The target was CoaTx-II, a basic phospholipase A2 from snake venom. Its site consisted of a stretch of loop and short helix near the C-terminus, where basic and hydrophobic side chains alternate in small groups, together with a few nonpolar residues from earlier in the chain.

Target sequence: SLVELGKMILQETGKNAIPSYGFYGCNCGWGGRGKPKDATDRCCFVHKCCYKKLTDCDPKTDIYSYSWKNKTIICDVNNPCLKEMCECDKAVAICLRENLDTYNKKYRIYPKFLCKKPDTC

The binder was a 122-residue nanobody with this starting sequence: EVQLLESGGGEVQPGGSLRLSCAASGFTFSSFLMSWYRQAPGKQREWVSTINLLSVAFYAESVKGRFTISRDNAKNTLYLQMSSLRAEDTAVYYCAKLSDIFKGGDNEVDSWGQGTLVTVKP

Modelled complex:
Amino acid sequence: SLVELGKMILQETGKNAIPSYGFYGCNCGWGGRGKPKDATDRCCFVHKCCYKKLTDCDPKTDIYSYSWKNKTIICDVNNPCLKEMCECDKAVAICLRENLDTYNKKYRIYPKFLCKKPDTC
Amino acid sequence: EVQLLESGGGEVQPGGSLRLSCAASGFTFSSFLMSWYRQAPGKQREWVSTINLLSVAFYAESVKGRFTISRDNAKNTLYLQMSSLRAEDTAVYYCAKLSDIFKGGDNEVDSWGQGTLVTVKP
């Protein structure tokens, strides 16, 4: 669920997910997908594409368990859809951490009507 | 009741400057994205500029470098400083309150002011 995603983002980046990423660019947080503004935004684009593969679980509400061991997210859930969801969330948390060096406060609350149509997943 | 009242319009020579103001009431001003739009005679209303909750500004290409949007949250007032004005800037300028940012994916205009006329004379 969004709770696990927010926790993973905090664990990887040290930033609170909603203020830092909840409205970022064209793809992070609210809304659909748009043409990414930067690498951070692209992480979120890929993440939304990852969620589109989920057919048997709801990423907004369905809870899963994961472990934080040696500063590593471990998706140890047995349900196949929840495992895939966990891997989507792990991937975006790592991607956001890897792109903190280009994080741009200009995009933190972006007026999304300015977003151009994205490529397909 | 949301109210947006523009002022500061008038006649100016090419190359001149004007400062538009928009007094806002009836909502928590600091919690919303605010915009300026304009409408020239016979044309569609077009976006000019938006300022977000953190006072970060975004501009239409046609006004970049000449116009500066700002906000004073203590006075519930939105501003547009216009400089290097040209004949094509002649329009009625509208203050606009955008929808709540927690509304998914869409920053459509929620409320409009009545407008203030800017005329750039030869």

All structures described here were modeled, and the effects on binding are estimates that have not been tested by experiment. Residues are numbered sequentially along each chain, without an antibody numbering scheme. Each variant was made from the best design up to that point, called the reference, and compared with it.

The substitution L33M, in the binder's CDR1, had a favorable predicted effect on binding. Leucine had rested against target P111, and methionine kept that contact while also reaching target I109, probably because its chain is longer and unbranched. In CDR3, binder D106 came to lie against target F113 and formed a hydrogen bond with it, backbone to backbone, while binder N107 lost its contact with P111. This variant became the reference.

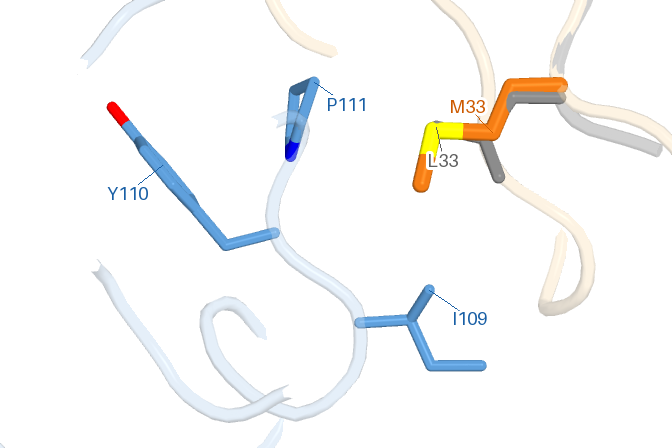
L33M is shown with the old side chain in gray, the new one in orange, and target I109, Y110 and P111 in blue. The close-ups each come from a single predicted structure, whose polar contacts are dashed; the text counts only contacts that most of the models share.

Pairing M33V with F58Y in CDR2 was predicted to loosen the binder's hold greatly. In the reference, binder F58 lay against target K106, Y110, P111 and L114. The variant shortened one side chain and added a hydroxyl to the other, but it could not be placed reliably on the target, and the pair alone did not show which substitution was responsible.

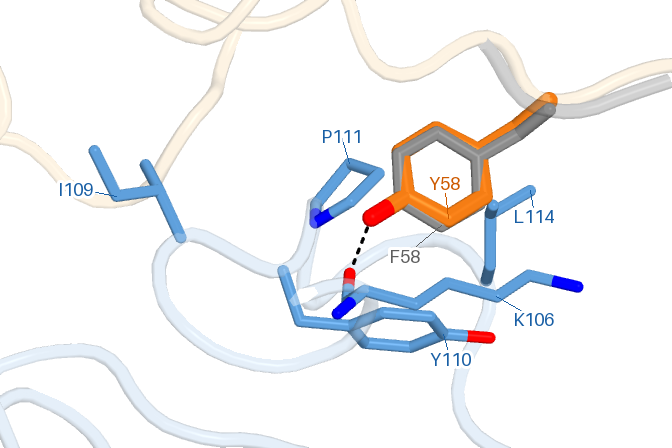
F58Y is shown with target K106, I109, Y110, P111 and L114.

With M33Q alone, the nanobody was expected to be a poorer binder than the reference. Glutamine only grazed target I109 and P111, both of which methionine had contacted closely. The two side chains are similar in length, so the polar amide was probably a poor match for this nonpolar surface.

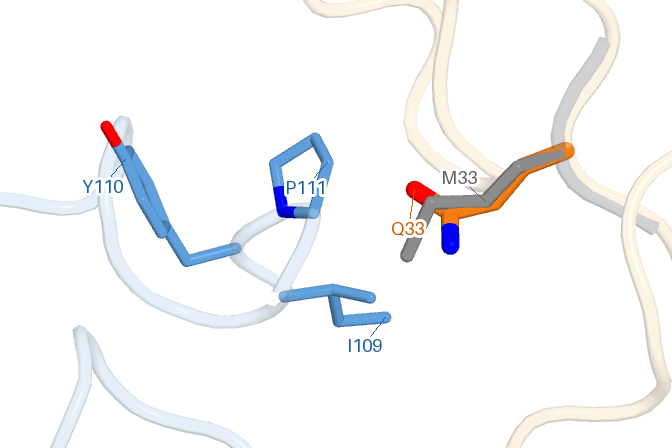
M33Q is shown beside target I109, Y110 and P111.

The computed effect of I101D, in CDR3, was strongly detrimental. Isoleucine had leaned on the ring of target F23, and with aspartate no dependable bound arrangement emerged. A carboxylate is costly to strip of water, and a phenyl ring presumably offered little in return.

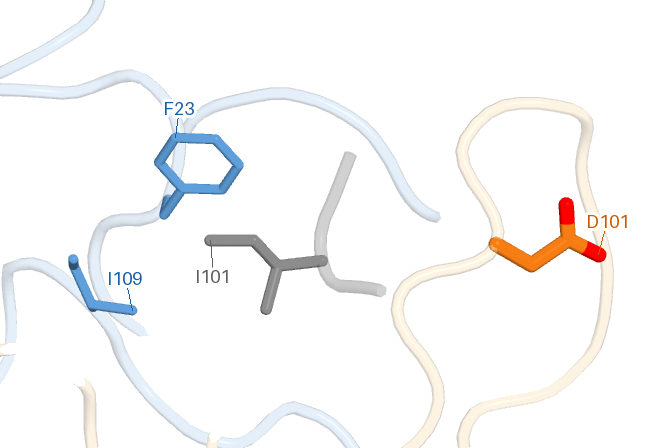
I101D is overlaid on the reference pose, near target F23 and I109.

For a variant combining V56L in CDR2 with G105A and D106E in CDR3, predicted affinity was severely compromised. Leucine preserved valine's contact with target K106, and binder L53 settled against target I109. However, A105 lost glycine's faint contact with target K112, and E106 gave up both the packing and the backbone hydrogen bond with target F113. These losses pointed toward CDR3, although no substitution was isolated.

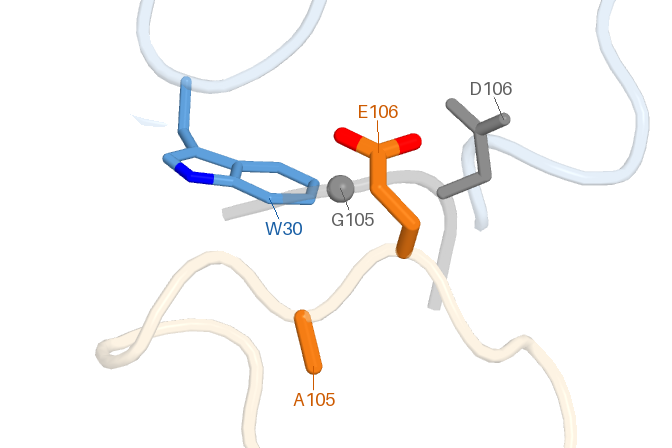
D106E and G105A are shown near target W30, with the reference binder overlaid on the variant's pose.

F58I together with D106Q was estimated to be highly unfavorable for binding. The substitutions removed the aromatic ring lying against target Y110, P111 and L114 and altered the residue bonded to target F113. The modeled complex was too uncertain to show what either new side chain did.

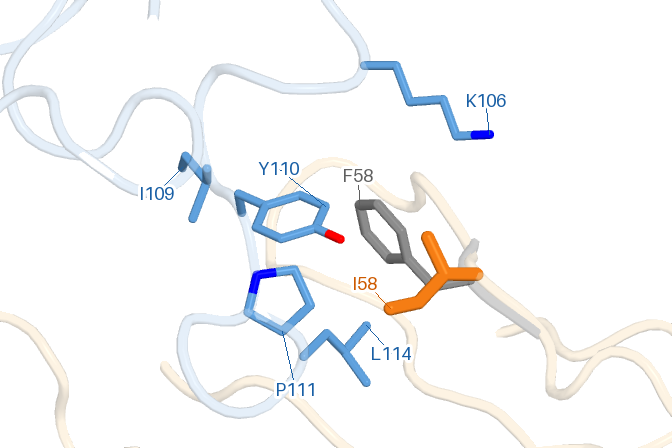
F58I is overlaid on the reference pose, with target K106, I109, Y110, P111 and L114.

F58V combined with N107D in CDR3 made the predicted hold much looser. In the reference, binder N107 lay against target K112 and hydrogen-bonded to its backbone. Valine offered much less surface than F58, and aspartate replaced a neutral amide with a charge, but no convincing complex was obtained and their contributions could not be separated.

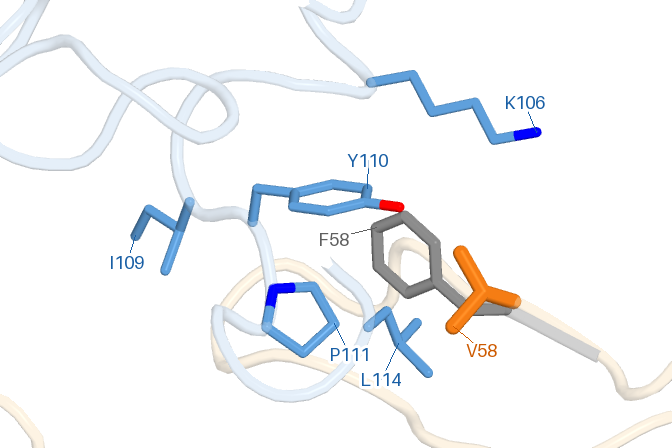
F58V is superimposed on the reference pose, beside target K106, I109, Y110, P111 and L114.

A variant carrying L53V in CDR2 with G104W and D106M in CDR3 was predicted to bind about as well as the reference. Binder position 53 only brushed target I109 before and after, and position 104 likewise stayed at the margin of target W30 despite its added bulk. M106 lost aspartate's interactions with target F113 and made only glancing contact with W30 and K112. The contacts did not explain why that loss was tolerated. The reference was retained.

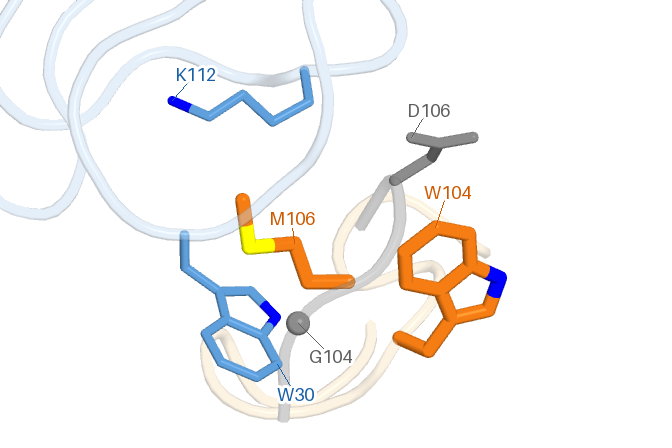
D106M and G104W are shown near target W30 and K112, with the reference binder overlaid on the variant's pose.

The modeled effect of M33V on its own was severely detrimental. Where methionine had spanned target I109 and P111, valine left the binder with no well-defined position on the target. A short chain branched close to the backbone probably could not reach this surface. This substitution was thus enough to account for the earlier result with F58Y, leaving the effect of tyrosine unknown.

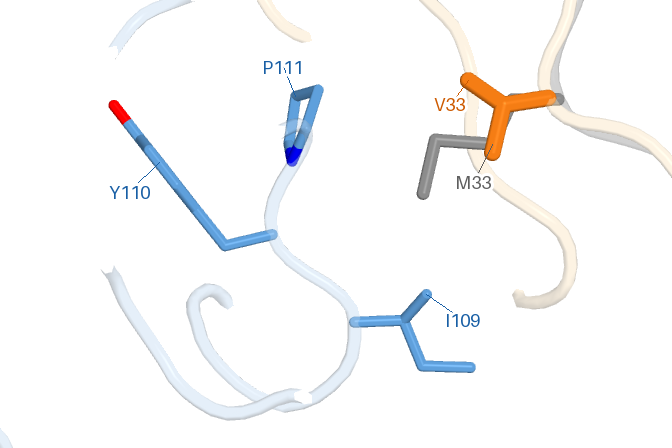
M33V is shown beside target I109, Y110 and P111.

With F58V alone, computed affinity was heavily compromised, and again no trustworthy complex emerged. Valine presumably could not cover the broad patch of target K106, Y110, P111 and L114 that phenylalanine had occupied. The earlier pairing with N107D therefore needed no harm from aspartate to explain it.

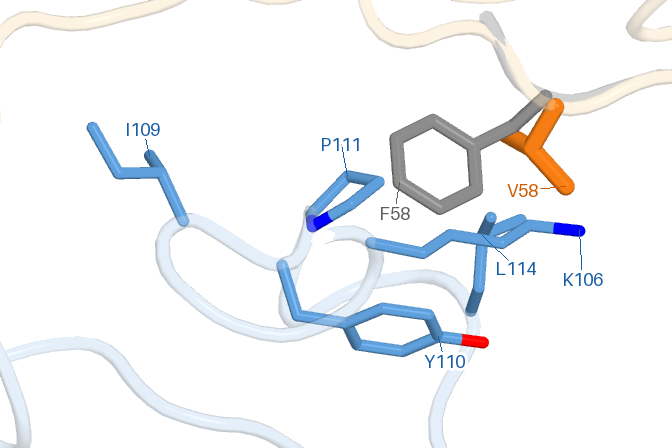
F58V is overlaid on the reference pose among target K106, I109, Y110, P111 and L114.

The CDR3 substitutions I101V, F102I and N107E were together predicted to be very unfavorable. Both smaller hydrophobic residues still met target F23, I102 added a backbone hydrogen bond to target W30, and binder L53 gained contact with target I109. E107, however, lost the packing and hydrogen bond that asparagine had made with target K112. That loss, a thinner covering of F23, or both may have outweighed the gains.

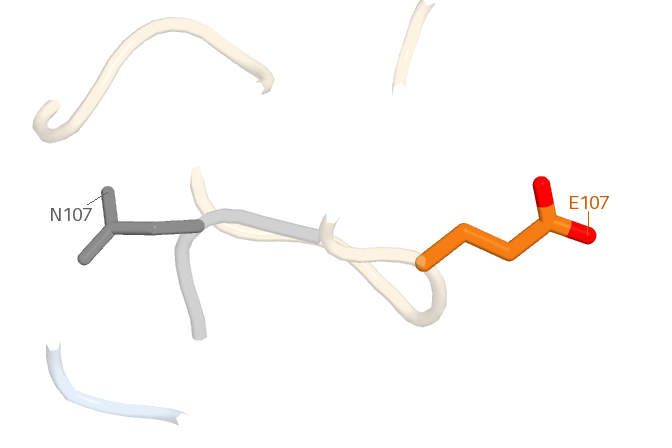
N107E is shown with the reference binder overlaid on the variant's pose and no target residue near enough to draw.

L54E and A57T, both in CDR2, tightened the binder's predicted hold. Glutamate kept leucine's contact with target I109 and added a salt bridge to target R108, whereas threonine, like alanine, merely skirted target K106. Binder D106 ceased to pack against target F113. The salt bridge was the plausible source of the gain, since glutamate can lay its methylene groups on a nonpolar neighbor while its tip pairs with arginine, but L54E was not tried alone. Both substitutions entered the reference.

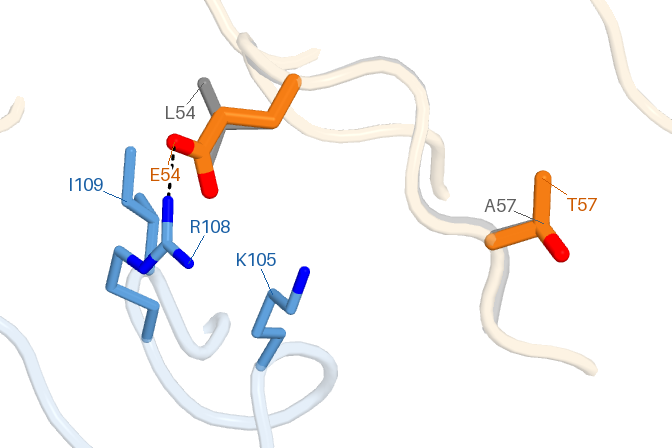
L54E and A57T are shown with target K105, R108 and I109.

With T50A in CDR2 and G105A and N107D in CDR3, the nanobody was expected to bind less well than the new reference. A50 lost threonine's contact with target P111, and A105 lost a marginal one with target W30. D107 retained the packing and hydrogen bond with target K112 and also met P111 and F113. Elsewhere, binder M33 parted from target I109, and binder D106 lost its backbone bond to F113. Several small losses apparently outweighed the new contacts.

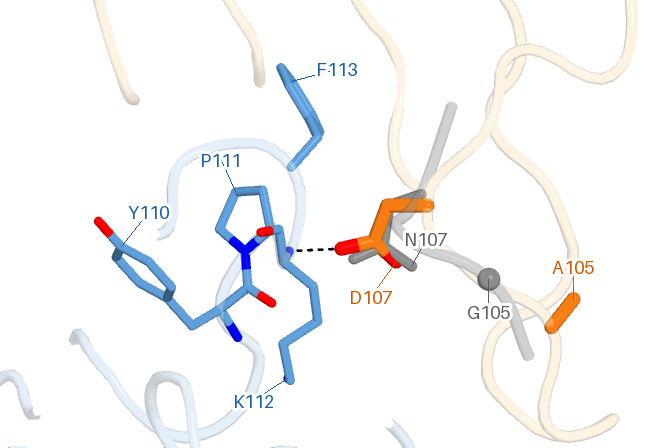
N107D and G105A are shown with target Y110, P111, K112 and F113.

The predicted effect of F102W, D106Y and V109P, all in the binder's CDR3, was favorable. Phenylalanine had rested only on target F23, whereas the larger tryptophan spread across I18, F23 and W30 and made a backbone hydrogen bond to W30. Y106 kept the contact with target K112 and the backbone bond with F113, and also lay against F113. Binder position 109 made no lasting target contact as either residue. Target I109 gained a contact from binder I101 and lost one from M33. Broader aromatic coverage probably helped, though an effect of proline on loop shape could not be excluded. All three substitutions were carried forward.

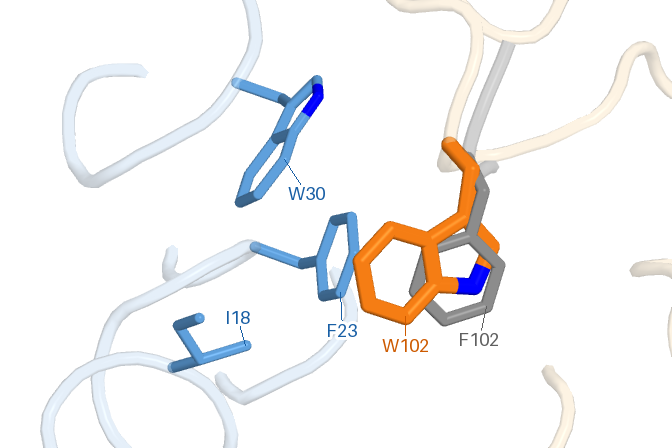
F102W is shown with target I18, F23 and W30.

For N52V in CDR2 with L98Y and W102Q in CDR3, expected affinity fell sharply. In the reference, binder N52 hydrogen-bonded to the backbone of target I109, L98 rested on target F113, and W102 covered the patch around target F23. Valine has no side-chain hydrogen-bonding group, tyrosine may have crowded F113, and glutamine lacks the broad face of an indole. Any of these could have mattered, and the variant gave no reliable complex to distinguish them.

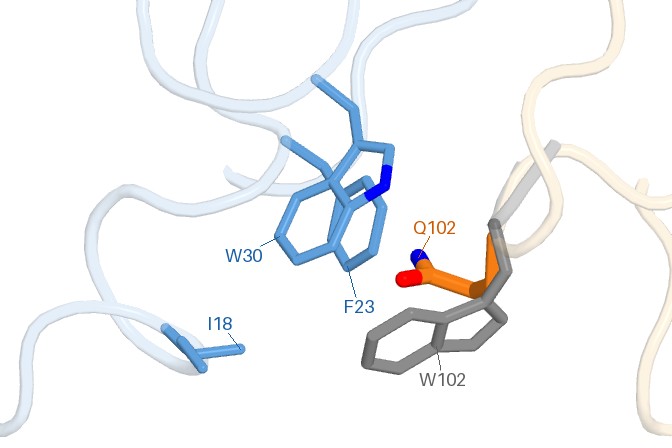
W102Q is overlaid on the reference pose, with target I18, F23 and W30.

The best design overall carried L33M, L54E, A57T, F102W, D106Y and V109P. It was predicted to bind far better than the starting nanobody, and its interface was modeled with confidence.

Final sequence: EVQLLESGGGEVQPGGSLRLSCAASGFTFSSFMMSWYRQAPGKQREWVSTINLESVTFYAESVKGRFTISRDNAKNTLYLQMSSLRAEDTAVYYCAKLSDIWKGGYNEPDSWGQGTLVTVKP

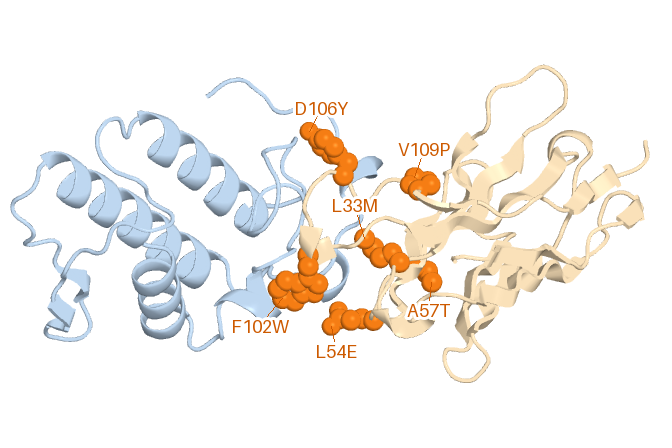
The whole final complex is shown with the target in pale blue, the binder in pale orange, and the side chains that differ from the start as orange spheres.

Against this target, the predictions favored broad hydrophobic coverage of two neighboring surfaces. On the target segment from I109 to L114, they preferred a long, flexible, nonpolar side chain at binder position 33 and the phenylalanine ring at 58, with binder W47, T50 and L98 supplying further packing. On the patch formed by target I18, F23 and W30, they favored a hydrophobic residue at binder position 101 and, as part of a combined change, tryptophan at 102.

Polar interactions bordered this packing in the best model. Binder N52 and N107 hydrogen-bonded to the target backbone, Y106 paired its backbone with that of target F113, and E54 met the charge of target R108, although none of these positions was varied alone. The predictions argued most clearly against valine at binder positions 33 or 58, a polar amide at 33, and aspartate at 101. They accommodated an added negative charge facing the target's arginine, but disfavored one facing the ring of F23.